The target is an RNA 2',3'-cyclic phosphodiesterase from Bacillaceae.

Target sequence: MNRRSHYFFALELPKECKRELNDWAGRAGDVYAFKSWVHPEDYHITLAFLGAAEQDKLKIALKLIEQKIAQYQPFLIEINGLGTFGQKDSPRILWADSEKSTMMQTVREMVYNACLEAGFELDTKPFVPHITLARRSKNKIEPGSITEWGSGLPRIEPCEIKNVVLYRTDTEKQPKYEPIVRFAIGK

Starting binder sequence: MKIDASELVDKMLKKLYAYVADKEKEAGRKFSKEEIEDLFDEFYDLNGDSSEPINVELYEKFAKKYFGE

This is the structural model for those sequences.
């Protein structure tokens, strides 16, 4: 069997923000039990998931993004607490809430549209930017309690978003996301 | 090409059932609930986290049929 690599485009987070997020994850892990915690080097904000991407489509998407990335500028984001996806008393995903700015939306739309033009199949759910910290709650929790608890976490300094990155997933490694191509926003 | 979220989830469900079936065939046995949960997470890791609402919808549909919930 050819095991095809999975690919996605994401916003890369600065090292300093990853360290601050890892501090949040550590504090959350002292209070809440989750089956797995994301390696801090793997923190990111996903823009478009490509799956087992065909290489010719991938080359087209990369070329389109390369041609357009200079039209945008680096931007700051704020990380504003914790959220969850899944059942409120047993979340499947714990995430850090990333502010959706106009620039983030615009950059995401450019990447998303480049992937569509390249022939990728992409879903139409609204873009909800987030940074996954953990997966699969091990215990029942009071609905809403982790978000309320998270409001007391130390403030994270605004993060400068400077790169769109194509990541390849290798589930047998930690960290599991390998940066393949970096596009410096504005350049 | 854009795909409706429900349609995407249904496509992913087919792959997920095949993935689980292949793993059980390789092992020669049915897996426990915990082992199936681990296989779901492994399947999801292969797809990344770009569609977390899709992950939740996928899991809910999978669990309803697979565990009879």
């Amino acid at each position: 069997m050819n095991r095809r690599s999975h690919y996605f485009f994401a916003l890369e987070l600065p090292k300093e923000c990853k360290r601050e997020l890892n501090d949040w994850a550590g504090r959350a892990g002292d209070v809440y039990a989750f089956k797995s915690w994301v390696h801090p080097e793997d923190y990111h904000i996903t823009l478009a998931f490509l799956g087992a991407a065909e290489q010719d489509k991938l080359k087209i998407a990369l070329k389109l993004i390369e041609q357009k990335i200079a039209q945008y500028q680096p931007f700051l984001i704020e990380i504003n607490g914790l959220g969850t996806f899944g059942q409120k008393d047993s979340p499947r995903i714990l995430w850090a809430d990333s502010e959706k700015s106009t620039m983030m939306q615009t950059v995401r739309e450019m990447v998303y549209n480049a992937c569509l033009e390249a022939g990728f199949e992409l879903d139409t759910k609204p873009f909800v930017p987030h940074i996954t910290l953990a997966r699969r709650s091990k215990n029942k929790i009071e609905p809403g309690s982790i978000t309320e608890w998270g409001s007391g976490l130390p403030r994270i300094e605004p993060c400068e978003i400077k790169n769109v990155v194509l990541y390849r997933t290798d589930t047998e490694k930690q960290p599991k996301y390998e940066p393949i191509v970096r596009f410096a926003i504005g350049k | 090409m854009k795909i409706d979220a429900s349609e995407l989830v249904d496509k992913m469900l087919k792959k997920l059932y095949a993935y689980v079936a292949d793993k059980e065939k390789e092992a020669g046995r049915k897996f426990s609930k915990e082992e199936i949960e681990d296989l779901f997470d492994e399947f999801y890791d292969l797809n990344g986290d770009s569609s977390e609402p899709i992950n939740v919808e996928l899991y809910e549909k999978f669990a309803k049929k697979y565990f009879g919930e």

All structures and binding effects described here are computed predictions, not experimental measurements.

With valine in place of Ala5, isoleucine in place of Leu46 and phenylalanine in place of Val56, the binder is predicted to bind less readily. The original residues pack against the target's Lys125, Thr171 and Phe85/Gly86, respectively. Added bulk or branching may fit poorly, but no reliable pose emerges to show this. The starting design remains the running best.

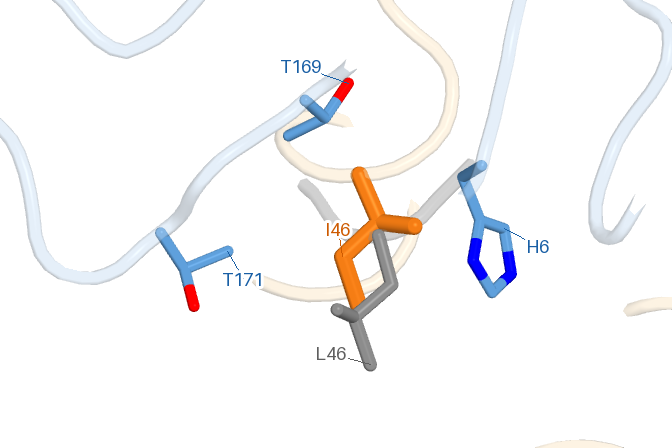
Isoleucine in place of Leu46 near target His6, Thr169 and Thr171, with the old side chain gray, the new one orange and target residues blue. In every panel, a dashed line is a polar contact in that particular model; the text goes by what most predictions agree on, which may be fewer bonds.

Introducing asparagine in place of both Asp41 and Glu52, with leucine in place of Ile54, greatly weakens the predicted interaction. Asp41, in the binder's second helix, pairs with target Arg92 and Arg136, and Glu52, in the third, with Arg135. Neutral amides cannot form these salt bridges, which may explain the loss, although the new pose is uncertain.

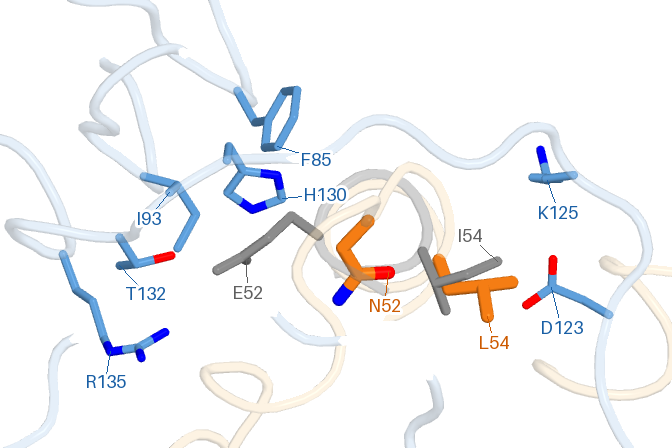
Asparagine in place of Glu52 and leucine in place of Ile54, near target Phe85, Lys125, His130 and Arg135.

Glutamine in place of Glu34, asparagine in place of Asp45 and tyrosine in place of Val56 together appear to compromise predicted binding severely. Glu34 pairs with target Lys35 and Arg136, and Asp45 with Arg135 and Lys176. Both charges disappear while position 56 gains a ring, and without a dependable pose these effects cannot be separated.

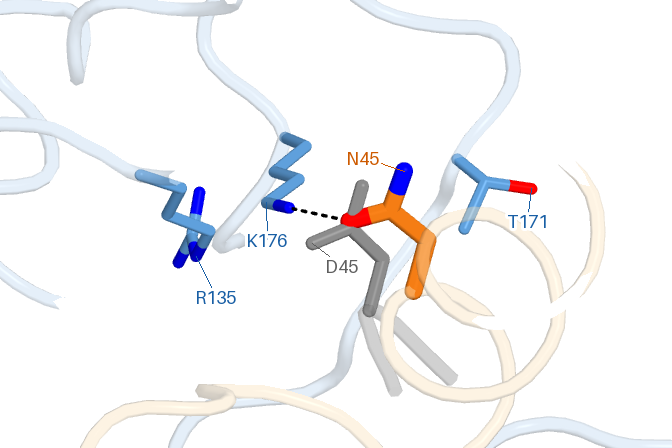
Asparagine in place of Asp45, near target Arg135, Thr171 and Lys176.

Tryptophan in place of Glu52, valine in place of Ile54 and aspartate in place of Glu60 probably bring a loss in computed affinity. Glu52 lies against target Phe85, Ile93 and His130 and hydrogen-bonds to Thr132. A rigid indole may not suit that site, but the binder cannot be placed with confidence.

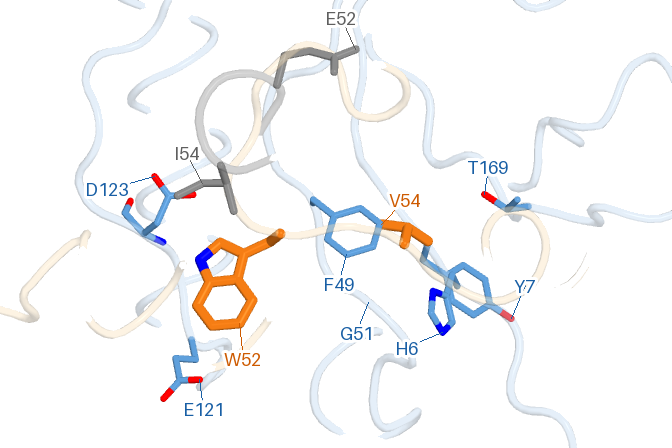
Tryptophan in place of Glu52 and valine in place of Ile54, laid onto the earlier pose, with target Phe49, Glu121 and Asp123.

With valine in place of Ile3, arginine in place of Ser50 and leucine in place of Pro53, affinity is estimated to be higher than that of the running best. Val3 preserves the backbone hydrogen bonds from the binder's first strand to target Leu122 and Thr124, while Arg50 only grazes target Phe49. Leu53 keeps proline's contact with target Lys125 and also reaches Phe85, a plausible source of hydrophobic gain. All three mutations are carried forward.

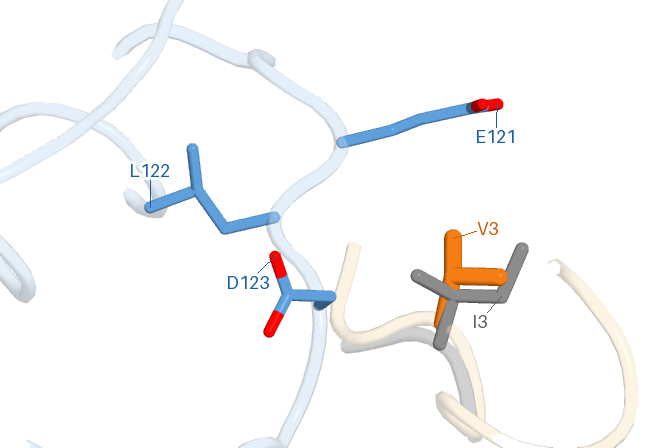
Valine in place of Ile3, beside target Glu121, Leu122 and Asp123.

The design with glutamate in place of Leu53, lysine in place of Glu60 and glutamine in place of Glu69 is predicted to be strongly affinity-reducing. The binder adopts a different pose, in which Glu53 sits near the like-charged target Glu121 and the other new residues make no lasting contact. Losing leucine's packing on target Phe85 may contribute.

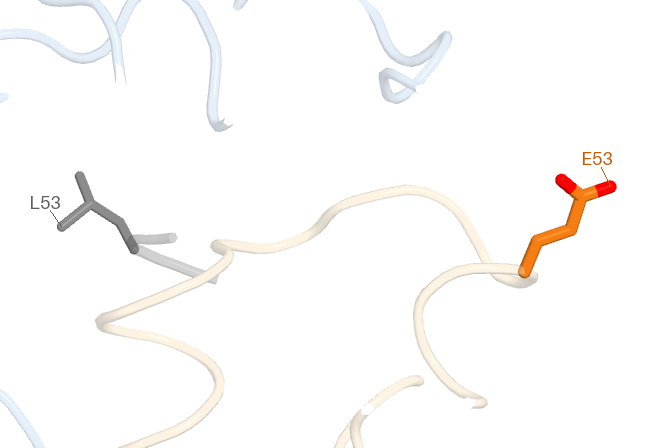
Glutamate in place of Leu53, with the old binder laid onto the new pose and no target residue close enough to draw.

Given leucine in place of Glu52, tyrosine in place of Leu53 and glutamine in place of Glu57, the binder is expected to bind far less readily. The pose shifts. Leu52 packs on target Phe85, Trp95 and His130 but cannot bond to Thr132 or Arg135. Tyr53 no longer reaches target Phe85, and Gln57 gives up the salt bridge to Lys125.

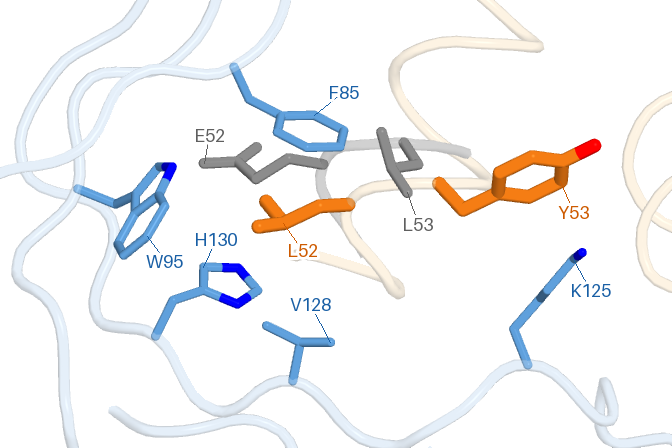
Leucine in place of Glu52 and tyrosine in place of Leu53 near target Phe85, Trp95, Lys125 and His130, with the old binder laid onto the new pose.

Tyrosine in place of both Lys2 and Leu53, with valine in place of Glu57, sharply weakens the modelled interaction. In a different pose, Tyr2 leaves target Leu116 and Thr124, Tyr53 meets Glu121, and Val57 has no stable partner. As in the preceding design, both side chains that engage target Lys125 from positions 53 and 57 are replaced, suggesting that this patch helps hold the pose.

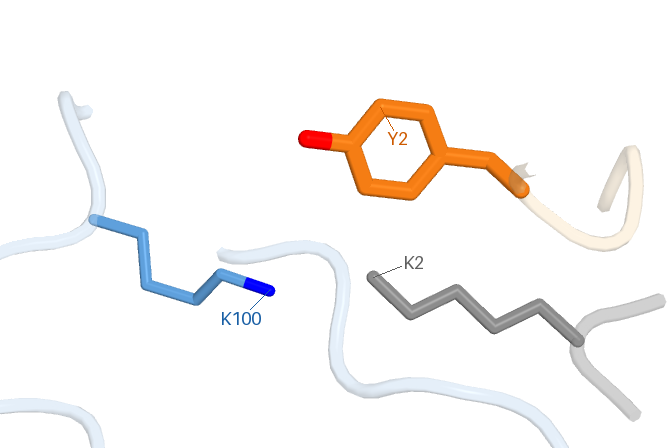
Tyrosine in place of Lys2 near target Lys100, with the old binder laid onto the new pose.

Arginine in place of Lys2, valine in place of Ala5 and asparagine in place of Asp49 appear to compromise predicted binding. Arg2 packs as lysine does, but Val5 loses the backbone hydrogen bond to target Thr124, and Asn49 only brushes target Phe49 and nearby residues. Both designs containing Val5 fare worse, so a small residue may fit better here.

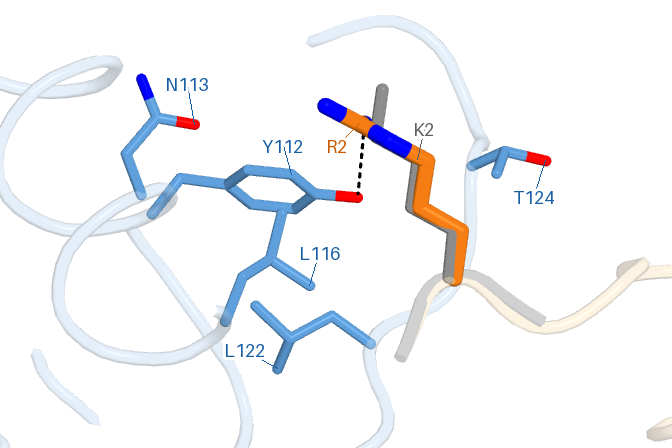
Arginine in place of Lys2, near target Tyr112, Leu116 and Thr124.

The likely result of leucine in place of Phe40, threonine in place of Asp49 and valine in place of Leu53 is a loss in predicted affinity. Val53 still packs on target Phe85 and Lys125, but Thr49 scarcely meets target Phe49. Leu40 loses contact with target Arg92, as does the salt bridge from binder Asp41. An aromatic ring may help position that arginine.

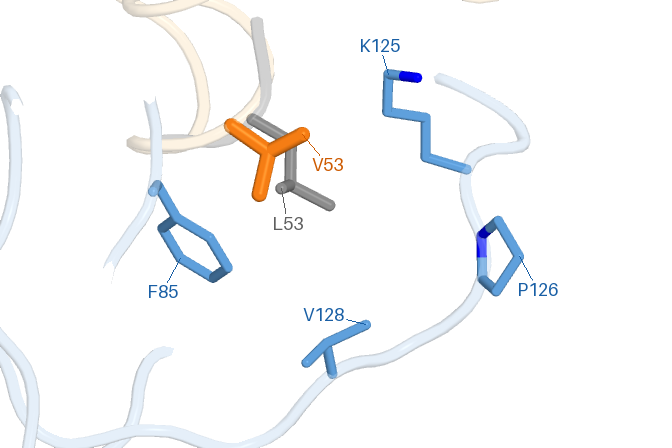
Valine in place of Leu53, near target Phe85, Lys125, Pro126 and Val128.

With tryptophan in place of Asp45, lysine in place of Asp49 and glutamate in place of Asn55, estimated affinity exceeds that of the running best. Asp45 by now only skims target His6, whereas the broad indole packs on His6, Thr169 and Thr171. Glu55 turns a hydrogen bond with target Arg92 into salt bridges with Arg92 and Arg135. These gains presumably outweigh any repulsion between target Arg135 and Lys49, which still packs on target Phe49. All three mutations are carried forward.

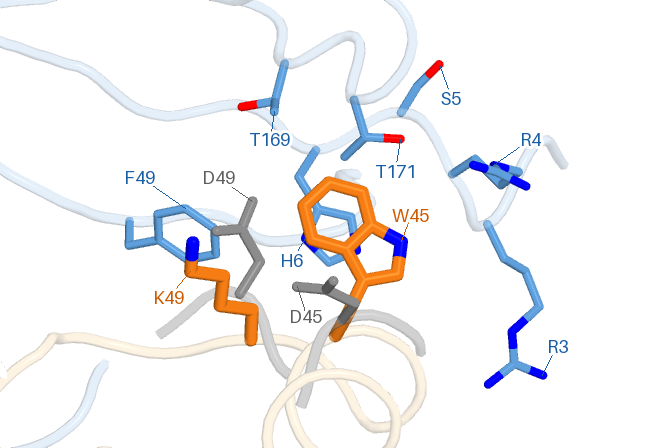
Tryptophan in place of Asp45 and lysine in place of Asp49, near target His6, Phe49, Thr169 and Thr171.

The design with arginine in place of both Glu34 and Glu52 and asparagine in place of Tyr59 is classed as strongly affinity-reducing in the predictions. It reverses charges facing target Lys35 and Arg135 and removes a ring that packs on Arg92. No trustworthy pose shows which matters most.

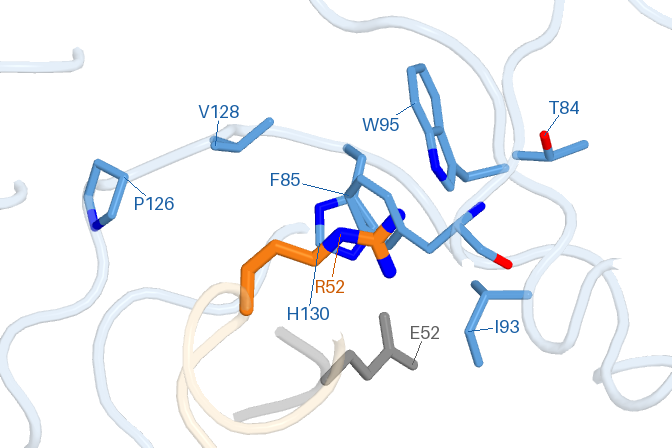
Arginine in place of Glu52, laid onto the earlier pose, near target Phe85, Ile93, Trp95 and His130.

With glutamate in place of Leu46, glycine in place of Ser51 and arginine in place of Glu52, the binder is predicted to bind about as before. Glu46 gains a backbone hydrogen bond to target Arg4, while Gly51 loses serine's bond to Asp123. Despite the nearby target Arg135, Arg52 packs on Phe85, Ile93 and His130 and keeps the Thr132 hydrogen bond. Length and hydrogen bonding may therefore matter more than charge here, and Arg52 alone is unlikely to explain the preceding loss. The running best is unchanged.

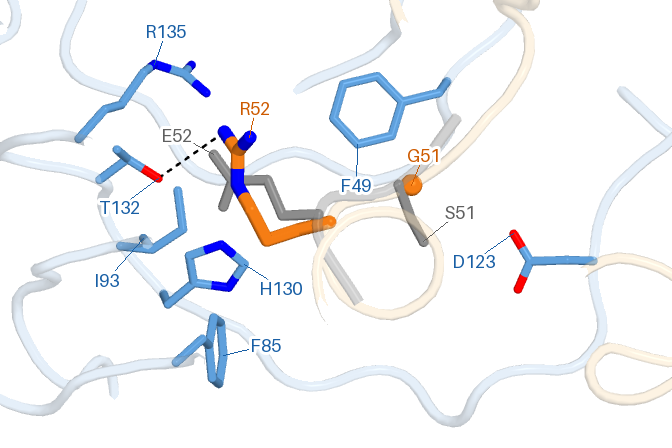
Arginine in place of Glu52 and glycine in place of Ser51, near target Phe85, Asp123, Thr132 and Arg135.

Asparagine in place of Glu52, valine in place of Leu53 and proline in place of Glu55 greatly weaken the computed interaction. Asparagine may be too short to reach target Thr132, and proline removes the salt bridges to Arg92 and Arg135 and could distort the third helix. The pose is too uncertain to confirm either idea.

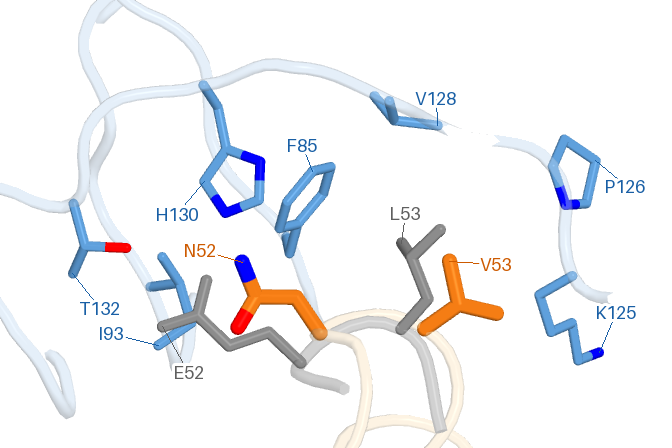
Asparagine in place of Glu52 and valine in place of Leu53, near target Phe85, Lys125, His130 and Thr132.

Glutamine in place of both Lys2 and Tyr59, with isoleucine in place of Val56, appears to compromise predicted binding. The contacts do not readily explain this: all three positions keep their packing, Gln2 adds a hydrogen bond to target Tyr112, and Ile56 reaches Arg92. Only binder Glu37's packing on target Arg136 is lost.

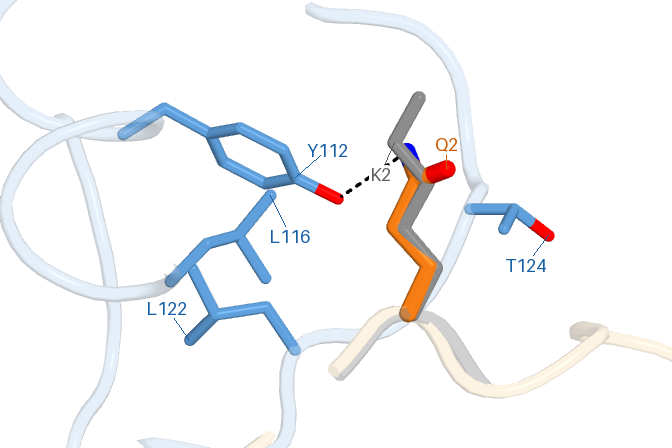
Glutamine in place of Lys2, near target Tyr112, Leu116 and Thr124.

Lysine in place of Trp45, histidine in place of Arg50 and tyrosine in place of Glu52 probably cause a large loss in modelled affinity. Lys45 makes a backbone hydrogen bond to target His6 but packs only on Thr171. His50 lacks the salt bridge that Arg50 forms with target Glu121 in the running best. Tyr52 packs on target Phe85 and His130 without glutamate's polar bonds.

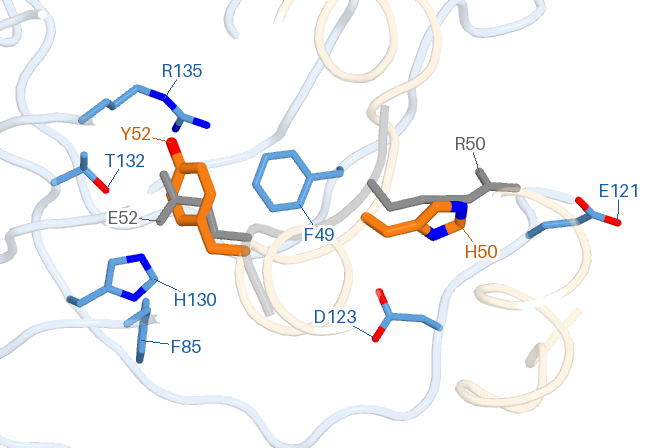
Tyrosine in place of Glu52 and histidine in place of Arg50, near target Phe85, Glu121, His130 and Thr132.

The best design overall carries Val3, Trp45, Lys49, Arg50, Leu53 and Glu55. It has a confidently modelled interface and is predicted to bind far better than the starting design.

Final binder sequence: MKVDASELVDKMLKKLYAYVADKEKEAGRKFSKEEIEDLFDEFYWLNGKRSELIEVELYEKFAKKYFGE

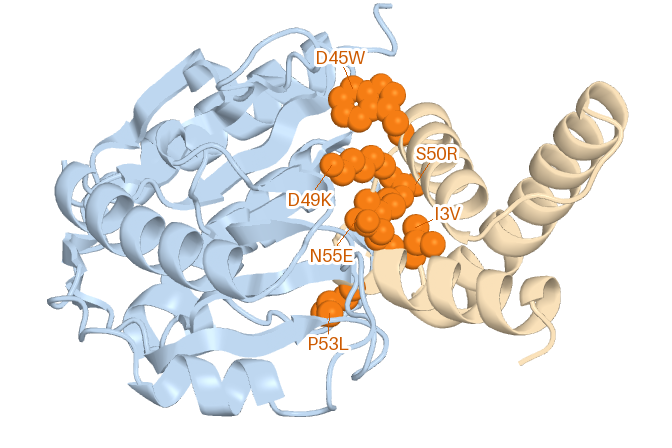
The final complex, with the target pale blue, the binder pale orange and side chains that differ from the start as orange spheres.

No mutation is tested alone, so the preferences are inferred. The predictions favor a binder whose first strand pairs with the backbone of target Phe120, Leu122 and Thr124, followed by a small residue at position 5. They favor acids at binder positions 34, 37, 38, 41, 55 and 57 against target Lys35, Arg92, Lys125, Arg135 and Arg136, with aromatic rings at 40 and 59 beside Arg92. Packing is best supplied by tryptophan at 45 on target His6, Thr169 and Thr171, and by leucine at 53 and valine at 56 on Phe85. Position 52 suits a long, flexible side chain that hydrogen-bonds to target Thr132, and arginine at 50 can pair with Glu121. The predictions disfavor aromatic residues at 52, 53 and 56, asparagine or leucine at 52, glutamate at 53, proline at 55, and removal of several salt bridges at once.